Student: Here is a nanobody posed against the UPF0102 protein DCZ12_08750, from a Gammaproteobacteria bacterium. How does it sit?
Target sequence: MLKAKTTTIGKQAEKVALHYLTQQGLTLESQNFHSRWGEIDLIMRDHNATLIFVEVRSRKKSRYGNAASSVNITKQQKLIKTALVYLQKFKSPPNTRFDVIAIDHHTGDDLNAHIQWIQNAFESQG
Starting nanobody: QVQLQESGGGLVQAGGSLRLSCAASGNTRNLHVMGWYRQAPGKEREFVAAIKTSGITLYADSVKGRFTISRDNAKNTVYLQMNSLKPEDTAVYYCASPFRGYWGQGTQVTVSS

Predicted complex (target, then binder):
Amino acid sequence: MLKAKTTTIGKQAEKVALHYLTQQGLTLESQNFHSRWGEIDLIMRDHNATLIFVEVRSRKKSRYGNAASSVNITKQQKLIKTALVYLQKFKSPPNTRFDVIAIDHHTGDDLNAHIQWIQNAFESQG
Amino acid sequence: QVQLQESGGGLVQAGGSLRLSCAASGNTRNLHVMGWYRQAPGKEREFVAAIKTSGITLYADSVKGRFTISRDNAKNTVYLQMNSLKPEDTAVYYCASPFRGYWGQGTQVTVSS
């Protein structure tokens, strides 16, 4: 059950992120999409039909700021591979981007306390 | 805008090889991921292979070990070397910059038994 505890915290963060993004006007297209290389937490769409692949990160706030907003290169590669599989179903795929929802909380605060939406979090990676 | 032009398709016997090329022109600075998709008649489009500017590659299981994707960043050209072709590889092959929404017109590959 130790893995379930970590999964439960992750599921709570995803719910917070989904609610936040929906309130910002985005529509959910898919949730927890899996490929053999990884998974994408949320796949959203804006009013211009841009397809947005969202990575949700939740961290206790550190004294050195928001380190959780940076997605390492290994994770970026897994997200890219998984998105490529997702896109195969579209005859005319839309514009896409990768966003991060970073949830930083103070000890004892709920997960809604500090939500940062980082649009286009990694696209310039060569 | 970006234009993607495929070439190298055609008719080949099973077991044979073809090399597809995709030349990108226009504002190509942000084509960090390029790839190939294919669509057989009556089937959904499927992912074939992708390559980053760094040279990192990805393959669908159905083509791994038989197809090789490569790119020449200076020429803005992506290649798909297709070996050990099977009749089930018959499809229209589309070059793509999938995260930017750019697609080529497609090139027909027909593999006869």

Tutor: Residues are numbered straight along each chain as shown, not by an antibody scheme. In the modelled complex, the nanobody leans on a target helix running from Gln77 to Gln88 and on a neighbouring strand with Thr96 and Phe98. Its CDR3 residue Phe99 is the centrepiece: the ring sits among the target's Phe53, Ile80, Ala83, Leu84, Leu87 and Phe98, while its backbone hydrogen-bonds to the target's Thr96. Nearby, the binder's Pro98 and Phe47 pack on the target's Leu84, and its Tyr37 side chain hydrogen-bonds to that leucine's backbone. At the edges, the binder's Leu58 rests on the target's Lys81, Asp61 forms a salt bridge with Arg36, and Trp103 covers Pro93. Poses and outcomes alike are computed predictions; none of this is an assay result.

Student: The first mutant pairs histidine 32 to arginine, in CDR1, with phenylalanine 99 to alanine. What happens?

Tutor: It is predicted to weaken binding sharply, so the starting design remains the current lead. His32 only brushes the target's Ser124, Gln125 and Gly126, whereas Phe99 fills a greasy pocket. Alanine removes the whole ring, which probably hurts, but the two swaps aren't separated, and the model can't place this mutant reliably.

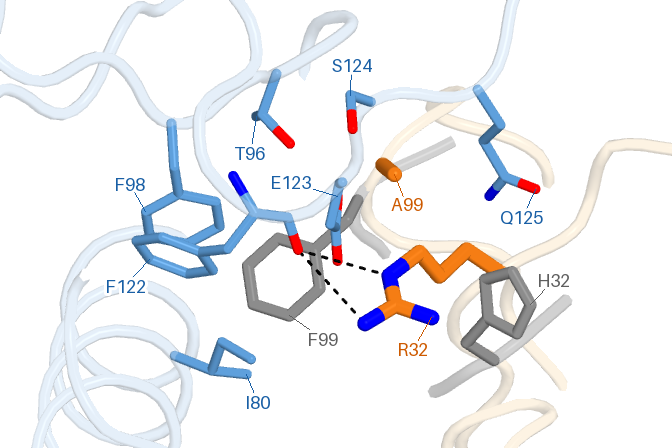
Close-up of phenylalanine 99 to alanine and histidine 32 to arginine, old side chains gray, new ones orange and target residues blue, including Ile80, Thr96, Phe98 and Gln125. These views use one predicted model apiece and draw its polar contacts as dashes; the text goes by what most predictions agree on, which may be fewer bonds.

Student: What if Phe99 becomes tyrosine, together with lysine 52 to phenylalanine in CDR2?

Tutor: This mutant, too, is predicted to weaken binding sharply, and the current lead stays. Lys52 grazes the target's Gln77 and Ile80; Phe99 is the buried one. Tyrosine keeps the ring but adds a polar hydroxyl, perhaps unwelcome among the target's leucines. With no dependable pose and two swaps, that remains a guess.

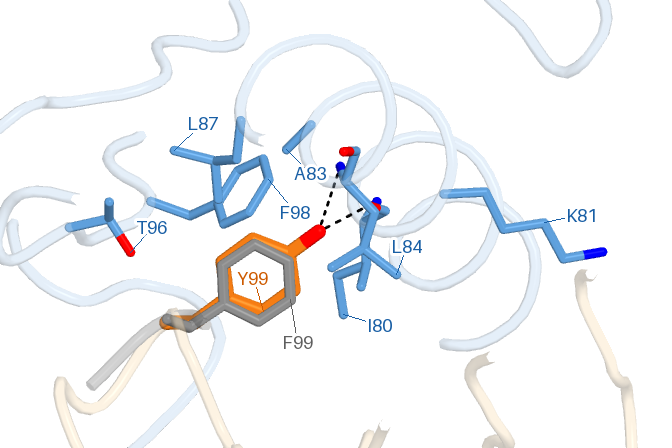
Close-up of phenylalanine 99 to tyrosine, with target residues including Ile80, Leu84, Leu87 and Phe98.

Student: Next come three swaps: lysine 52 to glutamate, leucine 58 to phenylalanine and proline 98 to isoleucine.

Tutor: The trio is predicted to weaken binding, a plain loss rather than a large one, and is not kept. The whole pose shifts. Phe58 now packs on the target's Trp37, Leu84 and Gln88, and the binder's His32 reaches Ile80. In exchange, Tyr37 loses its hydrogen bond to Leu84's backbone, Phe47 loses its packing there, and Ile98 makes only light contact. The new contacts apparently don't repay the lost ones; which swap moves the pose is unknown.

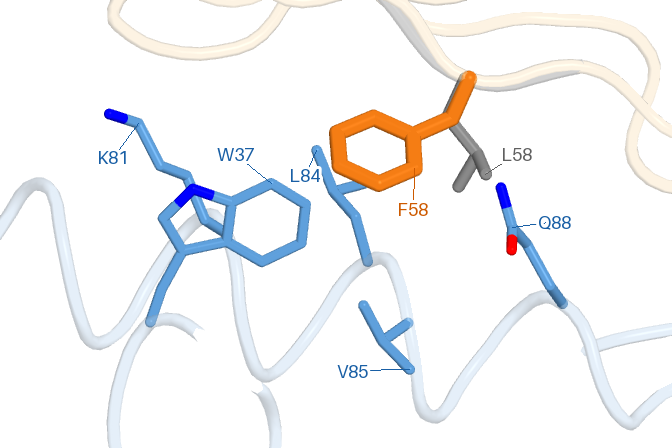
Close-up of leucine 58 to phenylalanine, the old binder laid onto the new pose, with target residues including Trp37, Lys81, Leu84 and Gln88.

Student: Now a single swap at the end of CDR2: tyrosine 59 to threonine.

Tutor: Predicted binding is about unchanged, so the current lead stays. Both Tyr59 and its replacement only skim the target's Trp37. Since the larger side chain was doing little there, it seems that little is lost with it.

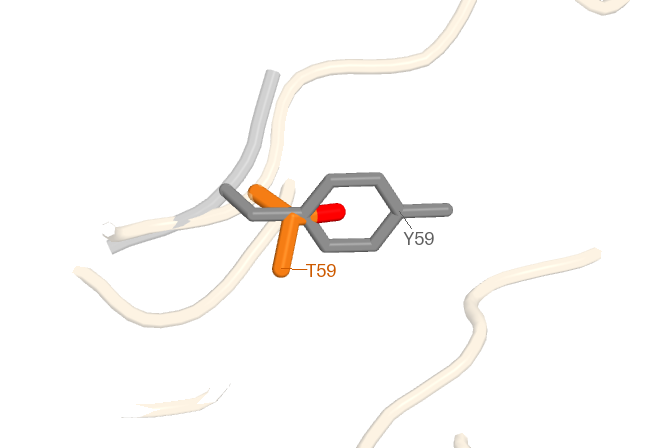
Close-up of tyrosine 59 to threonine, where no target residue is close enough to be drawn.

Student: How about serine 54 to asparagine, leucine 58 to isoleucine and phenylalanine 99 to methionine, all at once?

Tutor: This mutant is predicted to bind about as well as the current lead, which is retained. Ile58 still packs on the target's Lys81, and Asn54 lightly meets Gln125 and Gly126. Met99 packs on fewer residues than Phe99, just Leu84 and Phe98, but keeps the backbone hydrogen bonds to Thr96. Methionine is also greasy, which may be why the site tolerates it in this company.

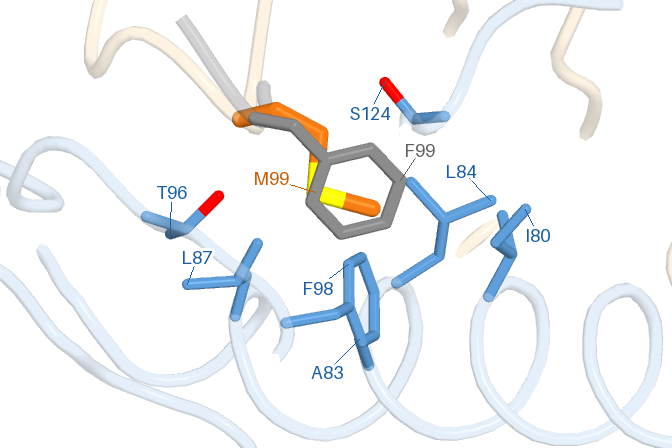
Close-up of phenylalanine 99 to methionine, with target residues including Ile80, Leu84, Thr96 and Phe98.

Student: Histidine 32 to arginine returns, this time with glycine 101 to valine in CDR3.

Tutor: The pair is predicted to weaken binding sharply and is dropped. Both original residues touch the target only lightly, His32 near Gln125 and Gly101 near Pro93 and Pro94, so lost contacts don't explain so large a drop. Valine's extra bulk might crowd those prolines, but no trustworthy pose shows it.

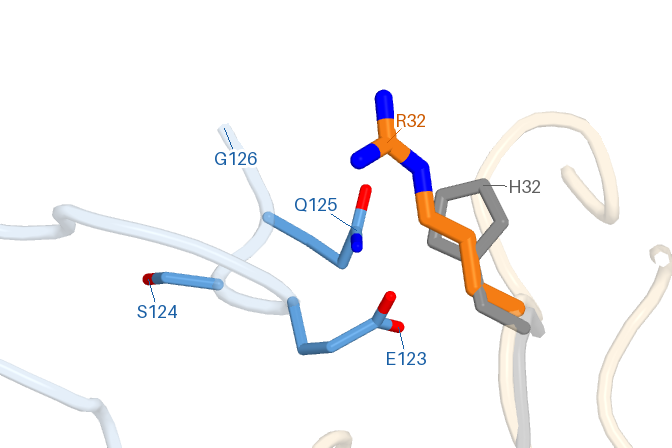
Close-up of histidine 32 to arginine, with target residues Glu123, Ser124, Gln125 and Gly126.

Student: And threonine 53 to histidine alone, in CDR2?

Tutor: No real change in binding is predicted, and the current lead stands. Neither Thr53 nor His53 holds a steady contact with the target, so the swap has little to gain or lose.

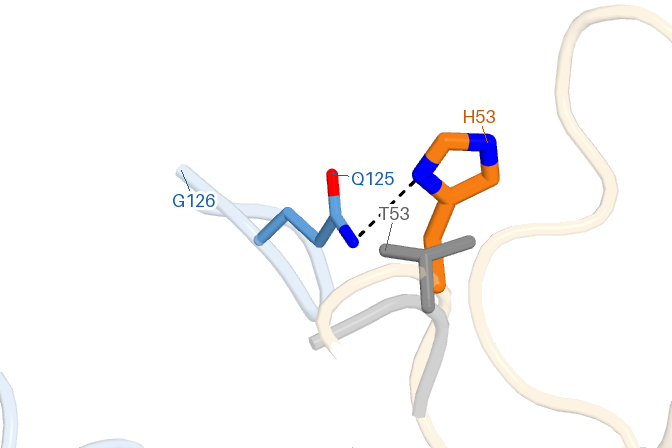
Close-up of threonine 53 to histidine, with target residues Gln125 and Gly126.

Student: Then threonine 53 to phenylalanine, serine 54 to glycine and phenylalanine 99 to isoleucine together.

Tutor: Binding is predicted to weaken, plainly but not drastically, and the current lead holds. Thr53 and Ser54 have no steady partners on the target, so the change at 99 is the likelier source. Isoleucine is greasy but smaller than phenylalanine and has no aromatic ring, so it may fill the pocket less well. The pose is too uncertain to confirm that.

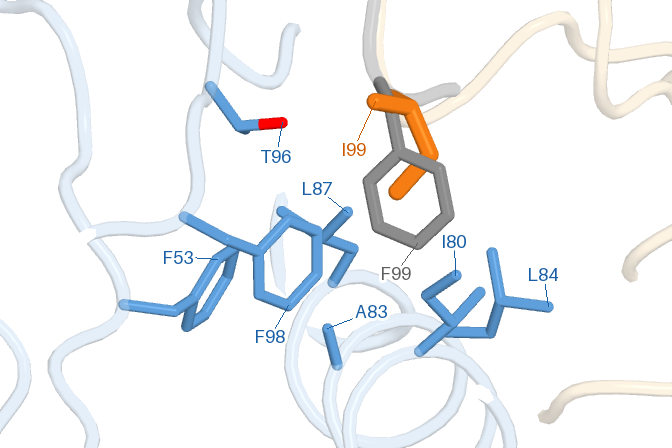
Close-up of phenylalanine 99 to isoleucine, with target residues including Phe53, Ile80, Leu84 and Phe98.

Student: Phenylalanine 99 to tyrosine again, now with glycine 101 to alanine?

Tutor: A sharp weakening is predicted, and neither swap is carried forward. Tyrosine's hydroxyl may again sit poorly in the greasy pocket, while alanine adds a little bulk beside the target's Pro93 and Pro94. The model settles on no pose, so the blame can't be divided.

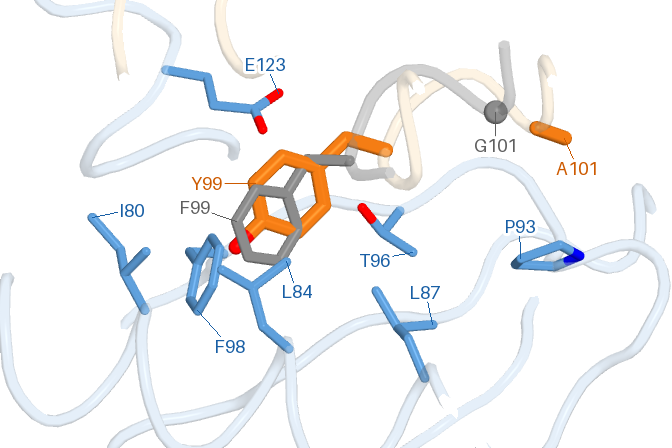
Close-up of phenylalanine 99 to tyrosine and glycine 101 to alanine, with target residues including Leu84, Leu87, Pro93 and Phe98.

Student: What about alanine 50 to glycine, serine 54 to glutamate and phenylalanine 99 to tryptophan?

Tutor: This mutant is predicted to weaken binding sharply, leaving the current lead in place. Ala50 makes light contact with the target's Leu84, and Ser54 has no steady partner. Tryptophan is large, aromatic and mostly greasy, so it isn't an obvious culprit. Without a reliable pose, the contacts don't say which swap does the harm.

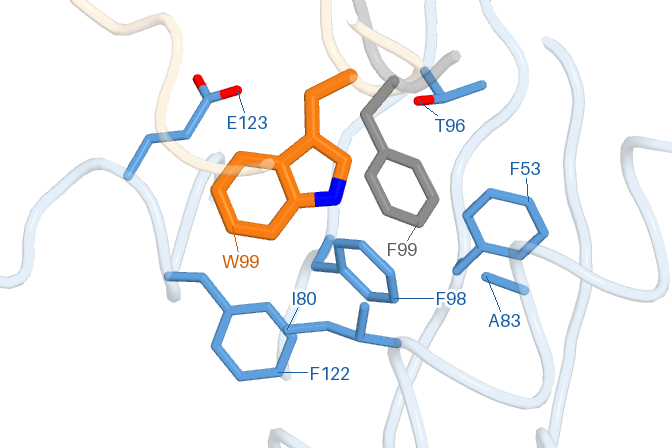
Close-up of phenylalanine 99 to tryptophan, with target residues including Phe53, Ile80, Phe98 and Glu123.

Student: And serine 54 to threonine with phenylalanine 99 to asparagine?

Tutor: Again the prediction is much weaker binding, and the current lead stays. Serine to threonine is a mild change at a position without steady contacts. Asparagine puts a small polar group where the target offers mainly greasy side chains, so it is the likelier problem, though the pair isn't separated.

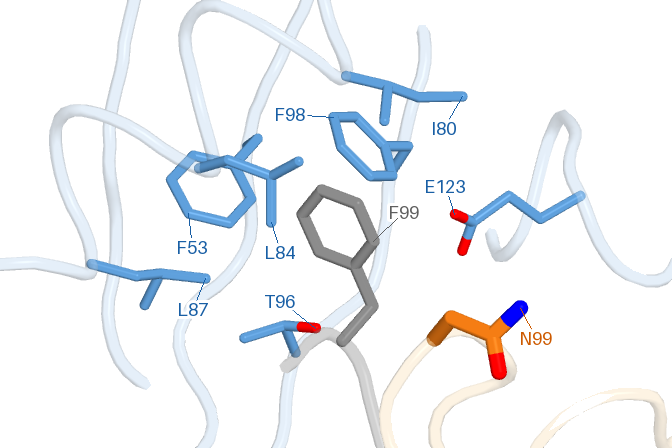
Close-up of phenylalanine 99 to asparagine, with target residues including Ile80, Leu84, Leu87 and Phe98.

Student: Now two CDR2 swaps: lysine 52 to arginine and leucine 58 to methionine.

Tutor: This one is predicted to strengthen binding, and it becomes the current lead, carrying Arg52 and Met58. The listed contacts hardly explain the gain: Arg52 still grazes the target's Gln77 and Ile80, and Met58 still packs on Lys81. Both swaps preserve the general character of the side chain, and neither can claim the credit alone.

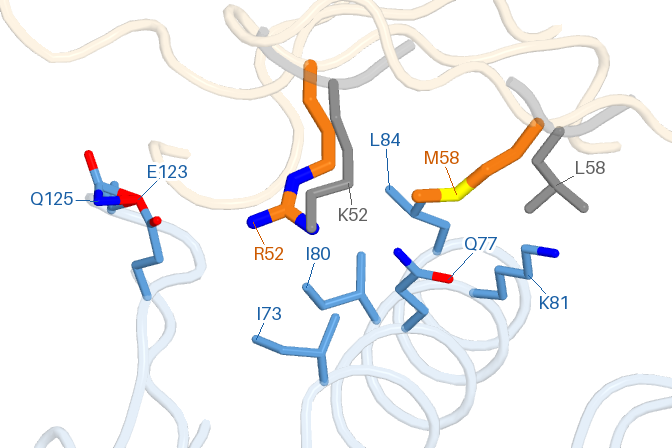
Close-up of leucine 58 to methionine and lysine 52 to arginine, with target residues including Gln77, Ile80, Lys81 and Leu84.

Student: On that background, phenylalanine 99 to tyrosine, arginine 100 to tyrosine and glycine 101 to proline?

Tutor: Binding is predicted to weaken sharply, so the current lead is unchanged. Three neighbouring CDR3 residues change at once. Arg100 and Gly101 touch the target's Asn95 and Pro93–Pro94 only lightly, but proline is rigid and may disturb the loop that presents residue 99. No firm pose emerges to test this.

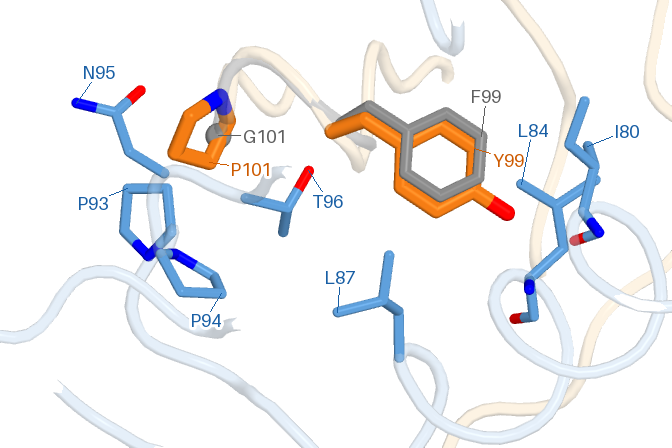
Close-up of phenylalanine 99 to tyrosine and glycine 101 to proline, the variant laid onto the earlier design's pose, with target residues including Leu84, Pro93, Pro94 and Thr96.

Student: Alanine 50 to tryptophan, with methionine 58 back to leucine?

Tutor: The pair is predicted to weaken binding sharply, and Met58 stays in the current lead. Leucine already sat acceptably at 58 in the starting design, so the bulky tryptophan, replacing a small residue beside the target's Leu84, is the likelier suspect. The two swaps aren't tested apart here.

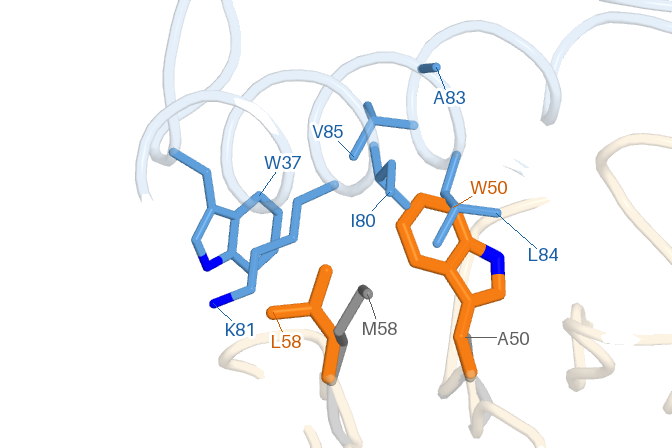
Close-up of methionine 58 to leucine and alanine 50 to tryptophan, the variant laid onto the earlier design's pose, with target residues including Trp37, Lys81 and Leu84.

Student: A single swap in CDR3, then: proline 98 to histidine.

Tutor: A large loss of binding is predicted, this time from one change, and the current lead keeps Pro98. That proline packs on the target's Leu84. Histidine is more polar, probably a poorer match for a leucine, although the mutant has no settled pose.

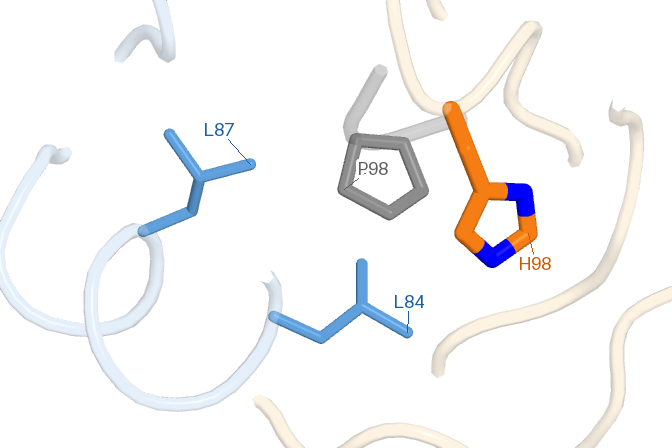
Close-up of proline 98 to histidine, with target residues Leu84 and Leu87.

Student: And phenylalanine 99 to proline, also alone?

Tutor: It is predicted to weaken binding sharply, and the current lead stays. With nothing else altered, the loss belongs to position 99. Proline is smaller, not aromatic and rigid, so it probably can't replace the ring that packs on the target's Ile80, Leu84, Leu87 and Phe98.

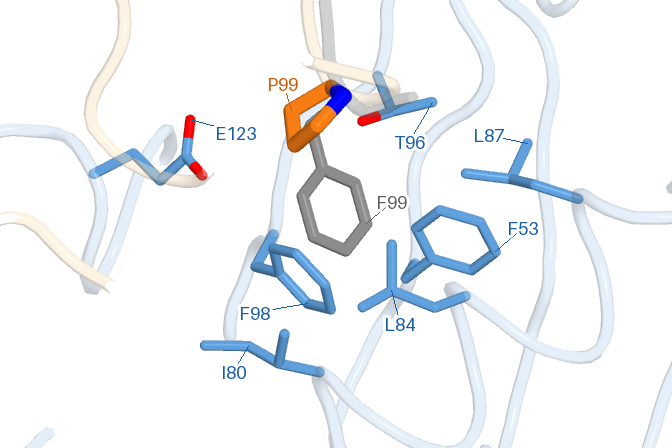
Close-up of phenylalanine 99 to proline, with target residues including Ile80, Leu84, Leu87 and Phe98.

Student: Methionine 58 to tyrosine, on its own?

Tutor: Binding is predicted to strengthen, and Tyr58 joins the current lead. Met58 packed on the target's Lys81 alone; Tyr58 packs on Gln77, Ile80, Lys81 and Leu84. Its broad aromatic ring likely covers more of the helix. Nearby, the binder's Ala50 now packs on Leu84 and Tyr59's backbone hydrogen-bonds to Lys81, though Asp61 loses its packing on Arg36.

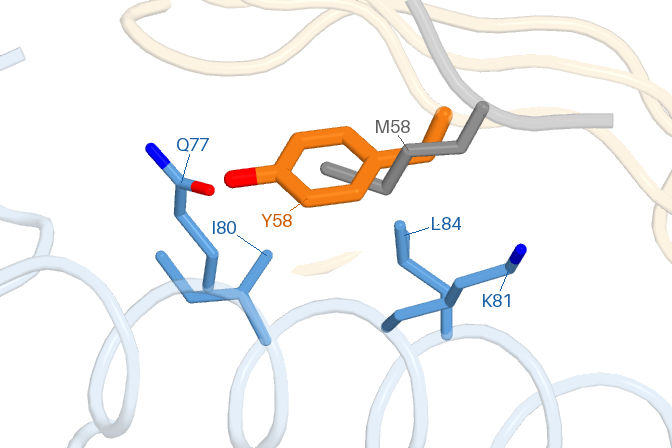
Close-up of methionine 58 to tyrosine, with target residues Gln77, Ile80, Lys81 and Leu84.

Student: From there, arginine 52 to glutamine, tyrosine 59 to phenylalanine and phenylalanine 99 to tryptophan?

Tutor: The trio is predicted to strengthen binding, and it replaces the current lead. Arg52 had packed on the target's Gly126; Gln52 hydrogen-bonds to Glu123 instead. Trp99 keeps the greasy packing and also hydrogen-bonds to Glu123, while giving up one of two backbone hydrogen bonds to Thr96. Phe59 keeps its backbone bond to Lys81, and the binder's Asn30 now packs on Gln125. The added polar contacts may help, but the gain belongs to the trio.

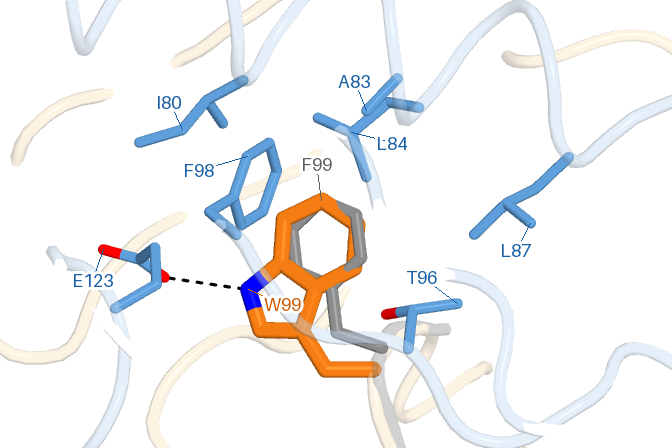
Close-up of phenylalanine 99 to tryptophan, with target residues including Ile80, Leu84, Leu87, Phe98 and Glu123.

Student: Which design is the overall best, and how does it differ from the start?

Tutor: This last mutant is. It carries Gln52, Tyr58, Phe59 and Trp99, its pose is confidently modelled, and its predicted binding is far stronger than the starting design's.
Final nanobody: QVQLQESGGGLVQAGGSLRLSCAASGNTRNLHVMGWYRQAPGKEREFVAAIQTSGITYFADSVKGRFTISRDNAKNTVYLQMNSLKPEDTAVYYCASPWRGYWGQGTQVTVSS

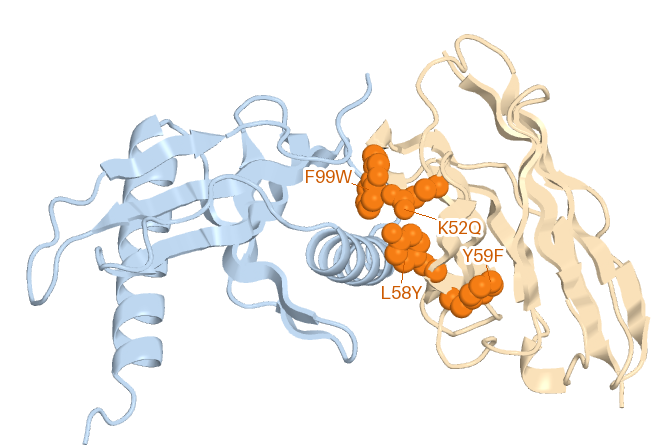
The whole final complex, target pale blue and binder pale orange, with the side chains that differ from the start as orange spheres.

Student: So what does this target want from a binder?

Tutor: The predictions favor a large, greasy aromatic at binder position 99, set among the target's Ile80, Leu84, Leu87 and Phe98. Proline alone fails there; alanine, asparagine and tyrosine appear only in much weaker mutants, always with other swaps. Methionine holds even in one combination, and tryptophan appears in both a failure and the best design, so its surroundings matter.

Position 58 favors tyrosine, whose gain over methionine is isolated. Position 98 favors proline against Leu84, and histidine is best avoided. Less certainly, because the swaps came in company, keep 50 small but not glycine, leave Gly101 and His32 alone, and avoid glutamate or phenylalanine at 52, where glutamine can reach Glu123. Positions 53 and 59 look forgiving, since single swaps there change little. Finally, preserve the untested framework contacts: Tyr37 and Phe47 around Leu84 and Gln88, Asp61 with Arg36, and Trp103 on Pro93.